The surface this antibody covered was a mostly helical patch on a Bacillaceae transcriptional regulator, where acidic side chains lay alongside hydrophobic ones and lysines. Every structure and binding effect here was computed from modelled interfaces, not measured.

The target: MNILICSLLKGYIIRRKLRERIIMLKSKIKIRLAELDMKQQDLAEELGVTKQSLNAWVNGRSIPTLEMAFKIAVKLDCTVDDLFTYTED

The starting heavy and light variable domains: VH: QVQLVESGGNVVQPGRSLRLSCTASGFTFSKHQMHWVRQAPDKGLEWVAIINRDGVAKFYADSVKGRFTISRDNSKDTLYLQMNSLRAEDTAVYYCAKQKRGKRARLFMDVWGQGTTVTVSS VL: DIQMTQSPSTLSASVGDRVTITCRASQSIRDYLAWYQQKPGKAPKLLIYKASTLQSGVPSRFSGSGSGTEFTLTISGLQPDDFATYYCQQTFDWVTFGQGTKVEIK

A model of the two together, with the target as the first chain:
Amino acid sequence: MNILICSLLKGYIIRRKLRERIIMLKSKIKIRLAELDMKQQDLAEELGVTKQSLNAWVNGRSIPTLEMAFKIAVKLDCTVDDLFTYTED
Amino acid sequence: QVQLVESGGNVVQPGRSLRLSCTASGFTFSKHQMHWVRQAPDKGLEWVAIINRDGVAKFYADSVKGRFTISRDNSKDTLYLQMNSLRAEDTAVYYCAKQKRGKRARLFMDVWGQGTTVTVSS
Amino acid sequence: DIQMTQSPSTLSASVGDRVTITCRASQSIRDYLAWYQQKPGKAPKLLIYKASTLQSGVPSRFSGSGSGTEFTLTISGLQPDDFATYYCQQTFDWVTFGQGTKVEIK
Repeated sequence: MNILICSLLKGYIIRRKLRERIIMLKSKIKIRLAELDMKQQDLAEELGVTKQSLNAWVNGRSIPTLEMAFKIAVKLDCTVDDLFTYTED
Repeated sequence: QVQLVESGGNVVQPGRSLRLSCTASGFTFSKHQMHWVRQAPDKGLEWVAIINRDGVAKFYADSVKGRFTISRDNSKDTLYLQMNSLRAEDTAVYYCAKQKRGKRARLFMDVWGQGTTVTVSS
Repeated sequence: DIQMTQSPSTLSASVGDRVTITCRASQSIRDYLAWYQQKPGKAPKLLIYKASTLQSGVPSRFSGSGSGTEFTLTISGLQPDDFATYYCQQTFDWVTFGQGTKVEIK
């Protein structure tokens, strides 16, 4: 197998495994925003992040840093545990 | 009868430390985020810090970062502010304030203490 | 940092007057704004939150309006108890207060 093709396959497998681990971490940010009657775009502006980054966190495609998770929790008057559920299959 | 009572204000020299306390009553202290806000003589209000319900997340105004530490003891219904490396510009009345809860209550402060006075002078 | 600018800085009025205080934000803060009243030697008291919602126990002569960058506090039928300093507060990016507006007896 070509060394370049092997490197590309390794990168694909690593990214897929990261996405699978993110899927096991479920976001409840959308639920909390609904409880507060708050728009997702307002939160993105408030946090100073892109709409794309926040949307990825909300839908579980990526995770925020732990520091950002605490900032979101304080801004939404809740805990990090209120915003994320972890389940290992 | 929701009440907040600050204590520990004093006159101190620059570079010294001071610890403020705020005792809460009439509400479930452990369910509320808490703030410190200060007011220099004949000046407006300046936000200082916030602490979450369980005391593990803390955020500060840039003017006090690295010098002040907010903390709480939920078993004593008490909020604290440890103030280190005090400067003349820290001279103010220090208020503790309870964050309002509910869907329309974004970091608004519905109950305030009467304040404790800190004077930093040589 | 979001700066909050109040006008006027001082206002002289008589009992019964209609008083309007303005607060301007350096950027849009949506409706993440509160108004506080402070009497000399006393702690601030919440009057209005979320730009226009009256806090429980606050007289209905107080009202708030605005969104984005410009907000007003209106006192209709000023009472002796209303001579105080008024502060706006934004909570869109942490917390910033306006510099205050003092309402004095004419």

Numbering ran sequentially along each chain, and residues marked heavy or light belonged to the antibody. Each candidate put one mutation into the best design so far, the incumbent.

We began with heavy Phe59 to Tyr, in CDR-H2, where the phenylalanine rested against the target's Lys71 and Val74. It seemed that this mutation, placed in the incumbent, was unfavorable to predicted binding. The antibody docked differently, with the tyrosine against target Ala34. The original site may have had no good place for a hydroxyl.

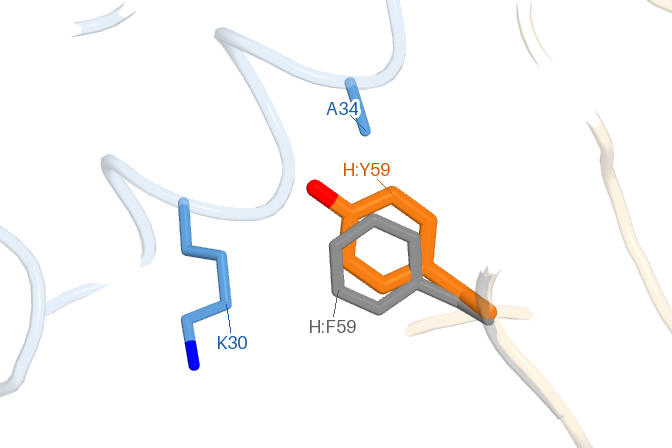
Heavy Phe59 (gray) to Tyr (orange) near target Lys30 and Ala34 (blue), with the old binder laid onto the new pose. These views use one predicted model apiece and draw its polar contacts as dashes; the text goes by what most predictions agree on, which may be fewer bonds.

Heavy Arg106 to Trp changed a CDR-H3 residue that touched target Met38, formed a salt bridge with Glu46 and hydrogen-bonded to the Lys75 backbone. The sequence containing it was predicted to bind more loosely. Tryptophan kept only the Met38 contact, which probably could not make up for the lost polar interactions.

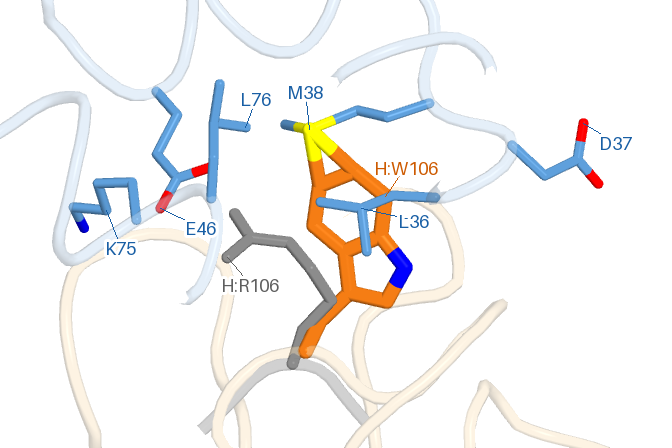
Heavy Arg106 to Trp, with target residues including Met38, Glu46 and Lys75.

Heavy Phe59 to Leu returned to the ring lying on target Lys71 and Val74. In simulations, this variant was predicted to bind about as favorably as the incumbent, which stayed. Leucine reached only Val74, suggesting that hydrophobic cover of that valine was enough.

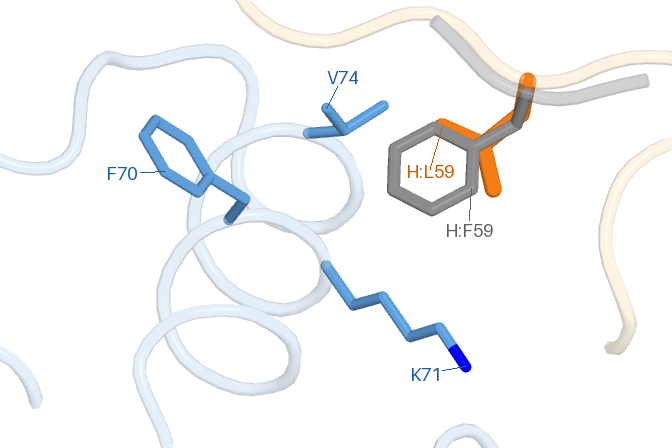
Heavy Phe59 to Leu, with target Phe70, Lys71 and Val74.

Heavy Arg53 to Glu reversed a CDR-H2 charge that held target Asp77 by a salt bridge and a backbone hydrogen bond. This mutation appeared strongly unfavorable to modelled binding. Both links vanished and the glutamate sat near Asp77, likely turning attraction into repulsion. A new contact between heavy Phe59 and target Phe70 did not rescue it.

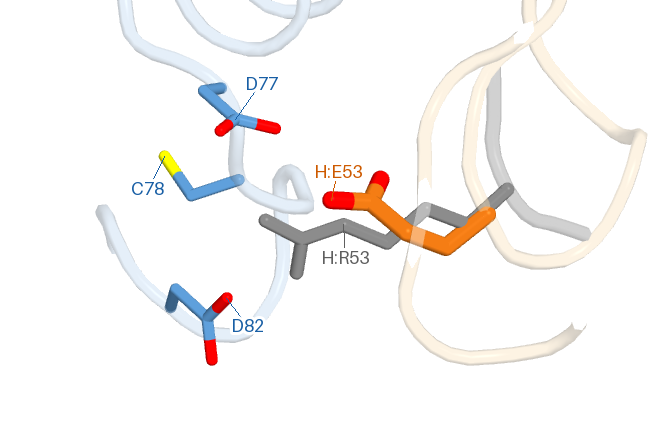
Heavy Arg53 to Glu, with target Asp77, Cys78 and Asp82.

Heavy Leu107 to His altered a CDR-H3 residue that only grazed target Val74 and Lys75. The resulting sequence was expected to bind more loosely. Yet histidine hydrogen-bonded to the Val74 backbone and leaned on Lys75, while light Asp93 gained a salt bridge to that lysine. These contacts did not explain the loss, though burying a polar ring may have carried a cost.

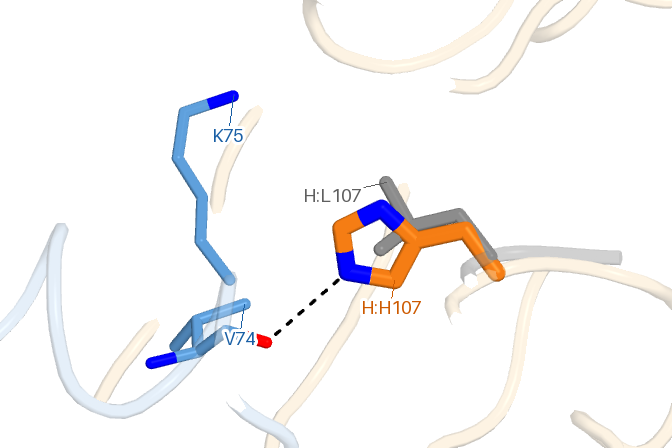
Heavy Leu107 to His, with target Val74 and Lys75.

Heavy Asn52 to Gly removed a CDR-H2 side chain that just brushed target Val74. In simulations, the variant was predicted to bind more favorably, and it became the incumbent. Glycine made no lasting contact, so the benefit was presumably indirect, perhaps giving the loop more room or freedom to settle.

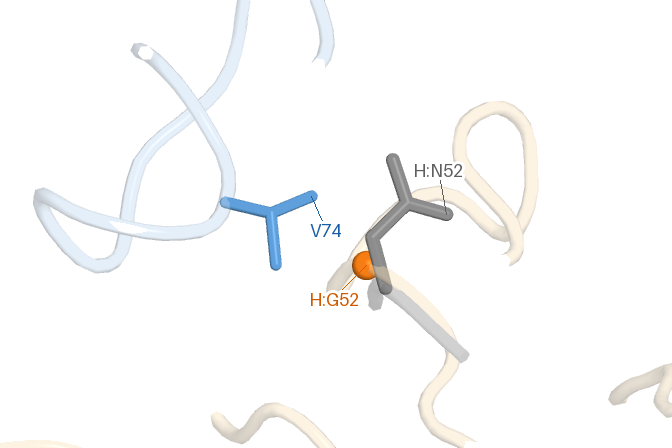
Heavy Asn52 to Gly, with target Val74.

With Gly52 carried forward, heavy Asp54 to Tyr replaced a CDR-H2 residue lying against target Thr79. It seemed highly unfavorable to predicted binding. The antibody shifted, leaving the tyrosine only faintly touching target Asp37. The ring may have been too bulky for the original position.

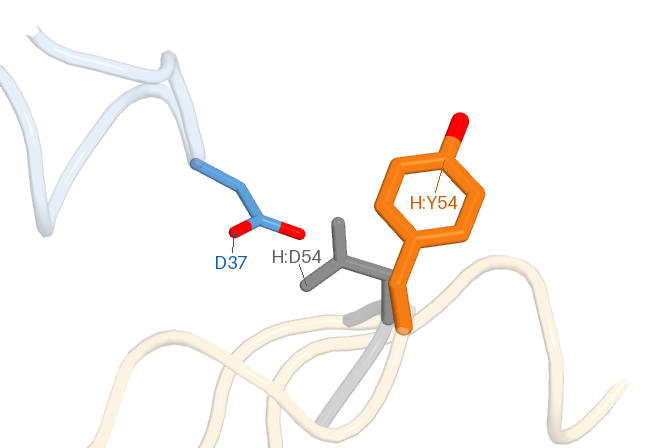
Heavy Asp54 to Tyr near target Asp37, with the old binder laid onto the new pose.

Heavy Ile50 to Tyr changed another CDR-H2 residue, this one pressed against target Val74. The sequence containing it was predicted to bind more loosely. In an altered pose, tyrosine touched target Ala34 and hydrogen-bonded to its backbone. A long, polar-tipped ring probably could not reproduce isoleucine's compact fit on the valine.

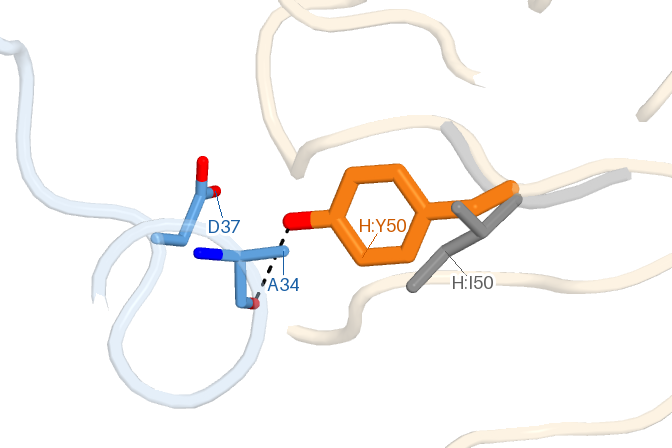
Heavy Ile50 to Tyr near target Ala34 and Asp37, with the old binder laid onto the new pose.

Heavy Ala57 to Thr enlarged the CDR-H2 side chain that met target Phe70. From simulations, this variant was expected to bind far less favorably than the incumbent. No reliable docking emerged, so there were no contacts to interpret, although crowding against Phe70 was a plausible cause.

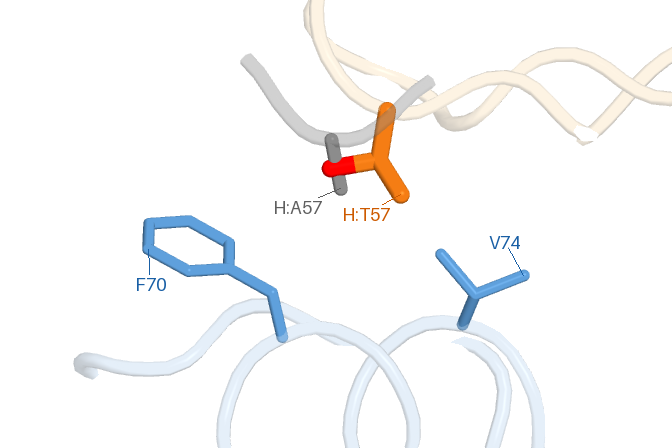
Heavy Ala57 to Thr, with target Phe70 and Val74.

Heavy Lys103 to Tyr, in CDR-H3, replaced a side chain that skimmed target Glu35, Leu36 and Asp37. Placed in the incumbent, it appeared unfavorable to computed binding. Tyrosine lay against Asp37 and hydrogen-bonded to it, and light Tyr32 picked up target Met38. Those gains left the result unexplained, unless a positive charge near the acidic residues was worth more.

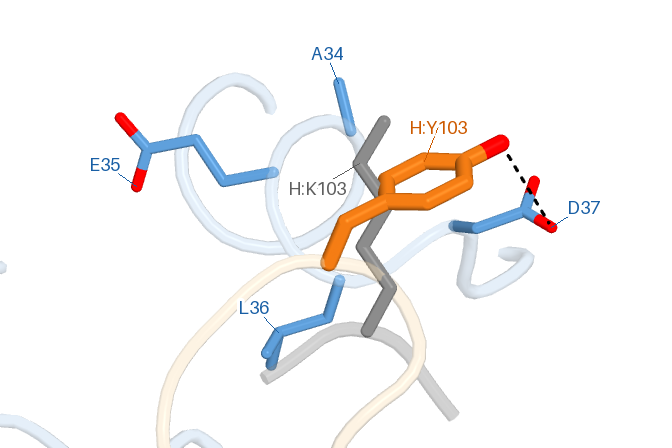
Heavy Lys103 to Tyr, with target Ala34, Glu35, Leu36 and Asp37.

Light Phe92 to Trp enlarged a CDR-L3 residue that covered target Glu45 and Glu46 and hydrogen-bonded through its own backbone to Lys75. This sequence was predicted to bind more loosely. The pose changed, with tryptophan against target Lys28 and Asp82 and its backbone bonded to Lys28. The larger ring perhaps did not fit where phenylalanine had.

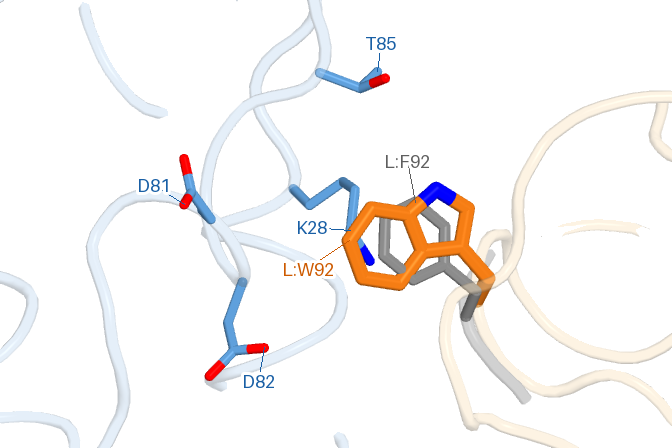
Light Phe92 to Trp near target Lys28 and Asp82, with the old binder laid onto the new pose.

Heavy Gln33 to Asn shortened a CDR-H1 side chain that touched target Val74 and Asp77 and hydrogen-bonded to the Val74 backbone. In simulations, the variant was computed to bind much less favorably. Asparagine held no stable contact, and heavy Arg53 lost a salt bridge with target Asp82. With the same amide on a chain one carbon shorter, reach was the likely problem.

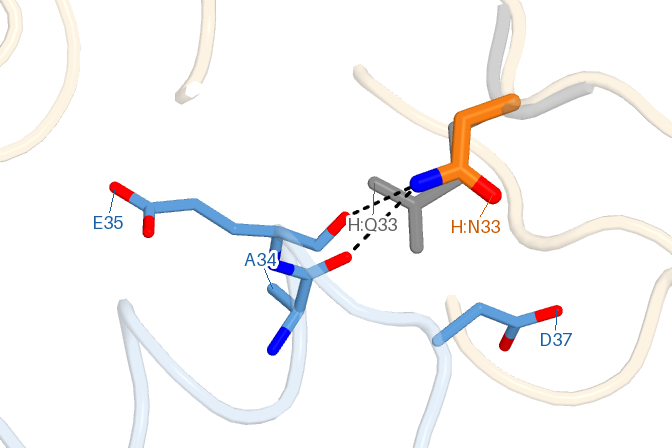
Heavy Gln33 to Asn near target Ala34, Glu35 and Asp37, with the old binder laid onto the new pose.

Heavy Ala57 to His revisited the methyl group resting on target Phe70. It seemed that this mutation was severely unfavorable to predicted binding. The antibody repositioned, and histidine hydrogen-bonded to target Asp37 and lay against Lys39. Together with threonine, this suggested little tolerance for anything larger and more polar than alanine.

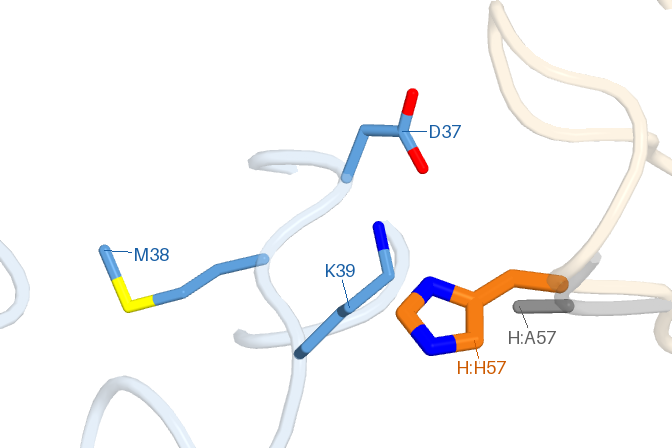
Heavy Ala57 to His near target Asp37, Met38 and Lys39, with the old binder laid onto the new pose.

Heavy Phe59 to Ile replaced a ring that now spanned target Phe70, Lys71 and Val74. The sequence containing it was predicted to bind about as tightly, and the incumbent stayed. Like leucine, isoleucine touched only Val74. The position apparently needed a nonpolar side chain, but not necessarily an aromatic one.

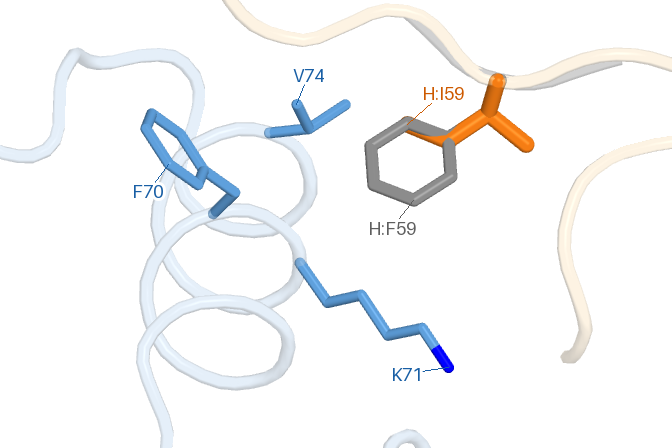
Heavy Phe59 to Ile, with target Phe70, Lys71 and Val74.

Heavy Arg104 to Lys kept the charge of a CDR-H3 residue that scarcely reached target Leu36. In simulations, this variant was predicted to bind more favorably, and it became the incumbent. Lysine had no persistent contact, but heavy Arg106 gained a hydrogen bond to the Leu36 backbone. The slimmer side chain may have let its neighbor settle there.

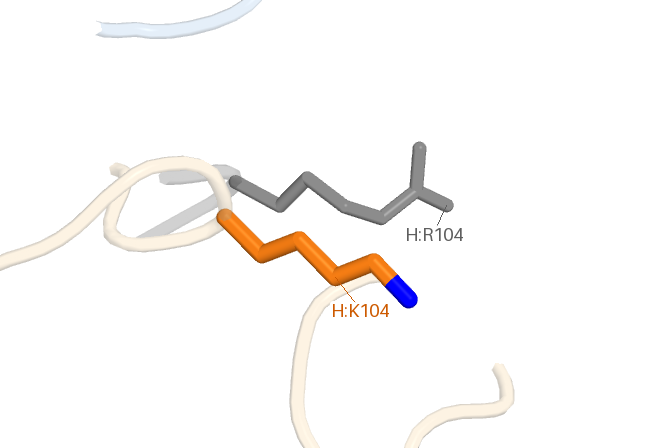
Heavy Arg104 to Lys, with no target residue close enough to be drawn.

The best design overall carried heavy Asn52 to Gly and heavy Arg104 to Lys. Its interface was modelled with confidence, and it was predicted to bind far better than the start.

Its sequence: VH: QVQLVESGGNVVQPGRSLRLSCTASGFTFSKHQMHWVRQAPDKGLEWVAIIGRDGVAKFYADSVKGRFTISRDNSKDTLYLQMNSLRAEDTAVYYCAKQKRGKKARLFMDVWGQGTTVTVSS VL: DIQMTQSPSTLSASVGDRVTITCRASQSIRDYLAWYQQKPGKAPKLLIYKASTLQSGVPSRFSGSGSGTEFTLTISGLQPDDFATYYCQQTFDWVTFGQGTKVEIK

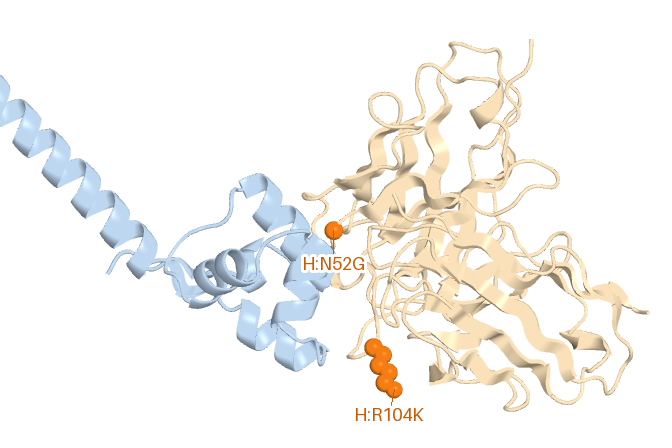
The final complex, with the target pale blue, the binder pale orange and the side chains that differ from the start as orange spheres.

So what did this target want? The predictions favored a close fit around its Val74 and Phe70: compact hydrophobic isoleucine at heavy 50, small alanine at heavy 57, phenylalanine, leucine or isoleucine at heavy 59, and glutamine at heavy 33, long enough to reach the Val74 backbone. They favored arginine at heavy 53, facing target Asp77 and Asp82, and at heavy 106, beside Leu36 and Met38. Light Phe92 covered target Glu45 and Glu46. Light Arg30, paired with target Asp42 and Glu45, and light Trp94, on Lys71 and Val74, also carried the interface but were never varied.

The models disfavored a negative charge facing target Asp77, a shortened amide, and bulkier or more polar rings, even ones that made new hydrogen bonds. What they rewarded was keeping the main contacts and trimming side chains that hardly touched the target, with glycine at heavy 52 and lysine at heavy 104.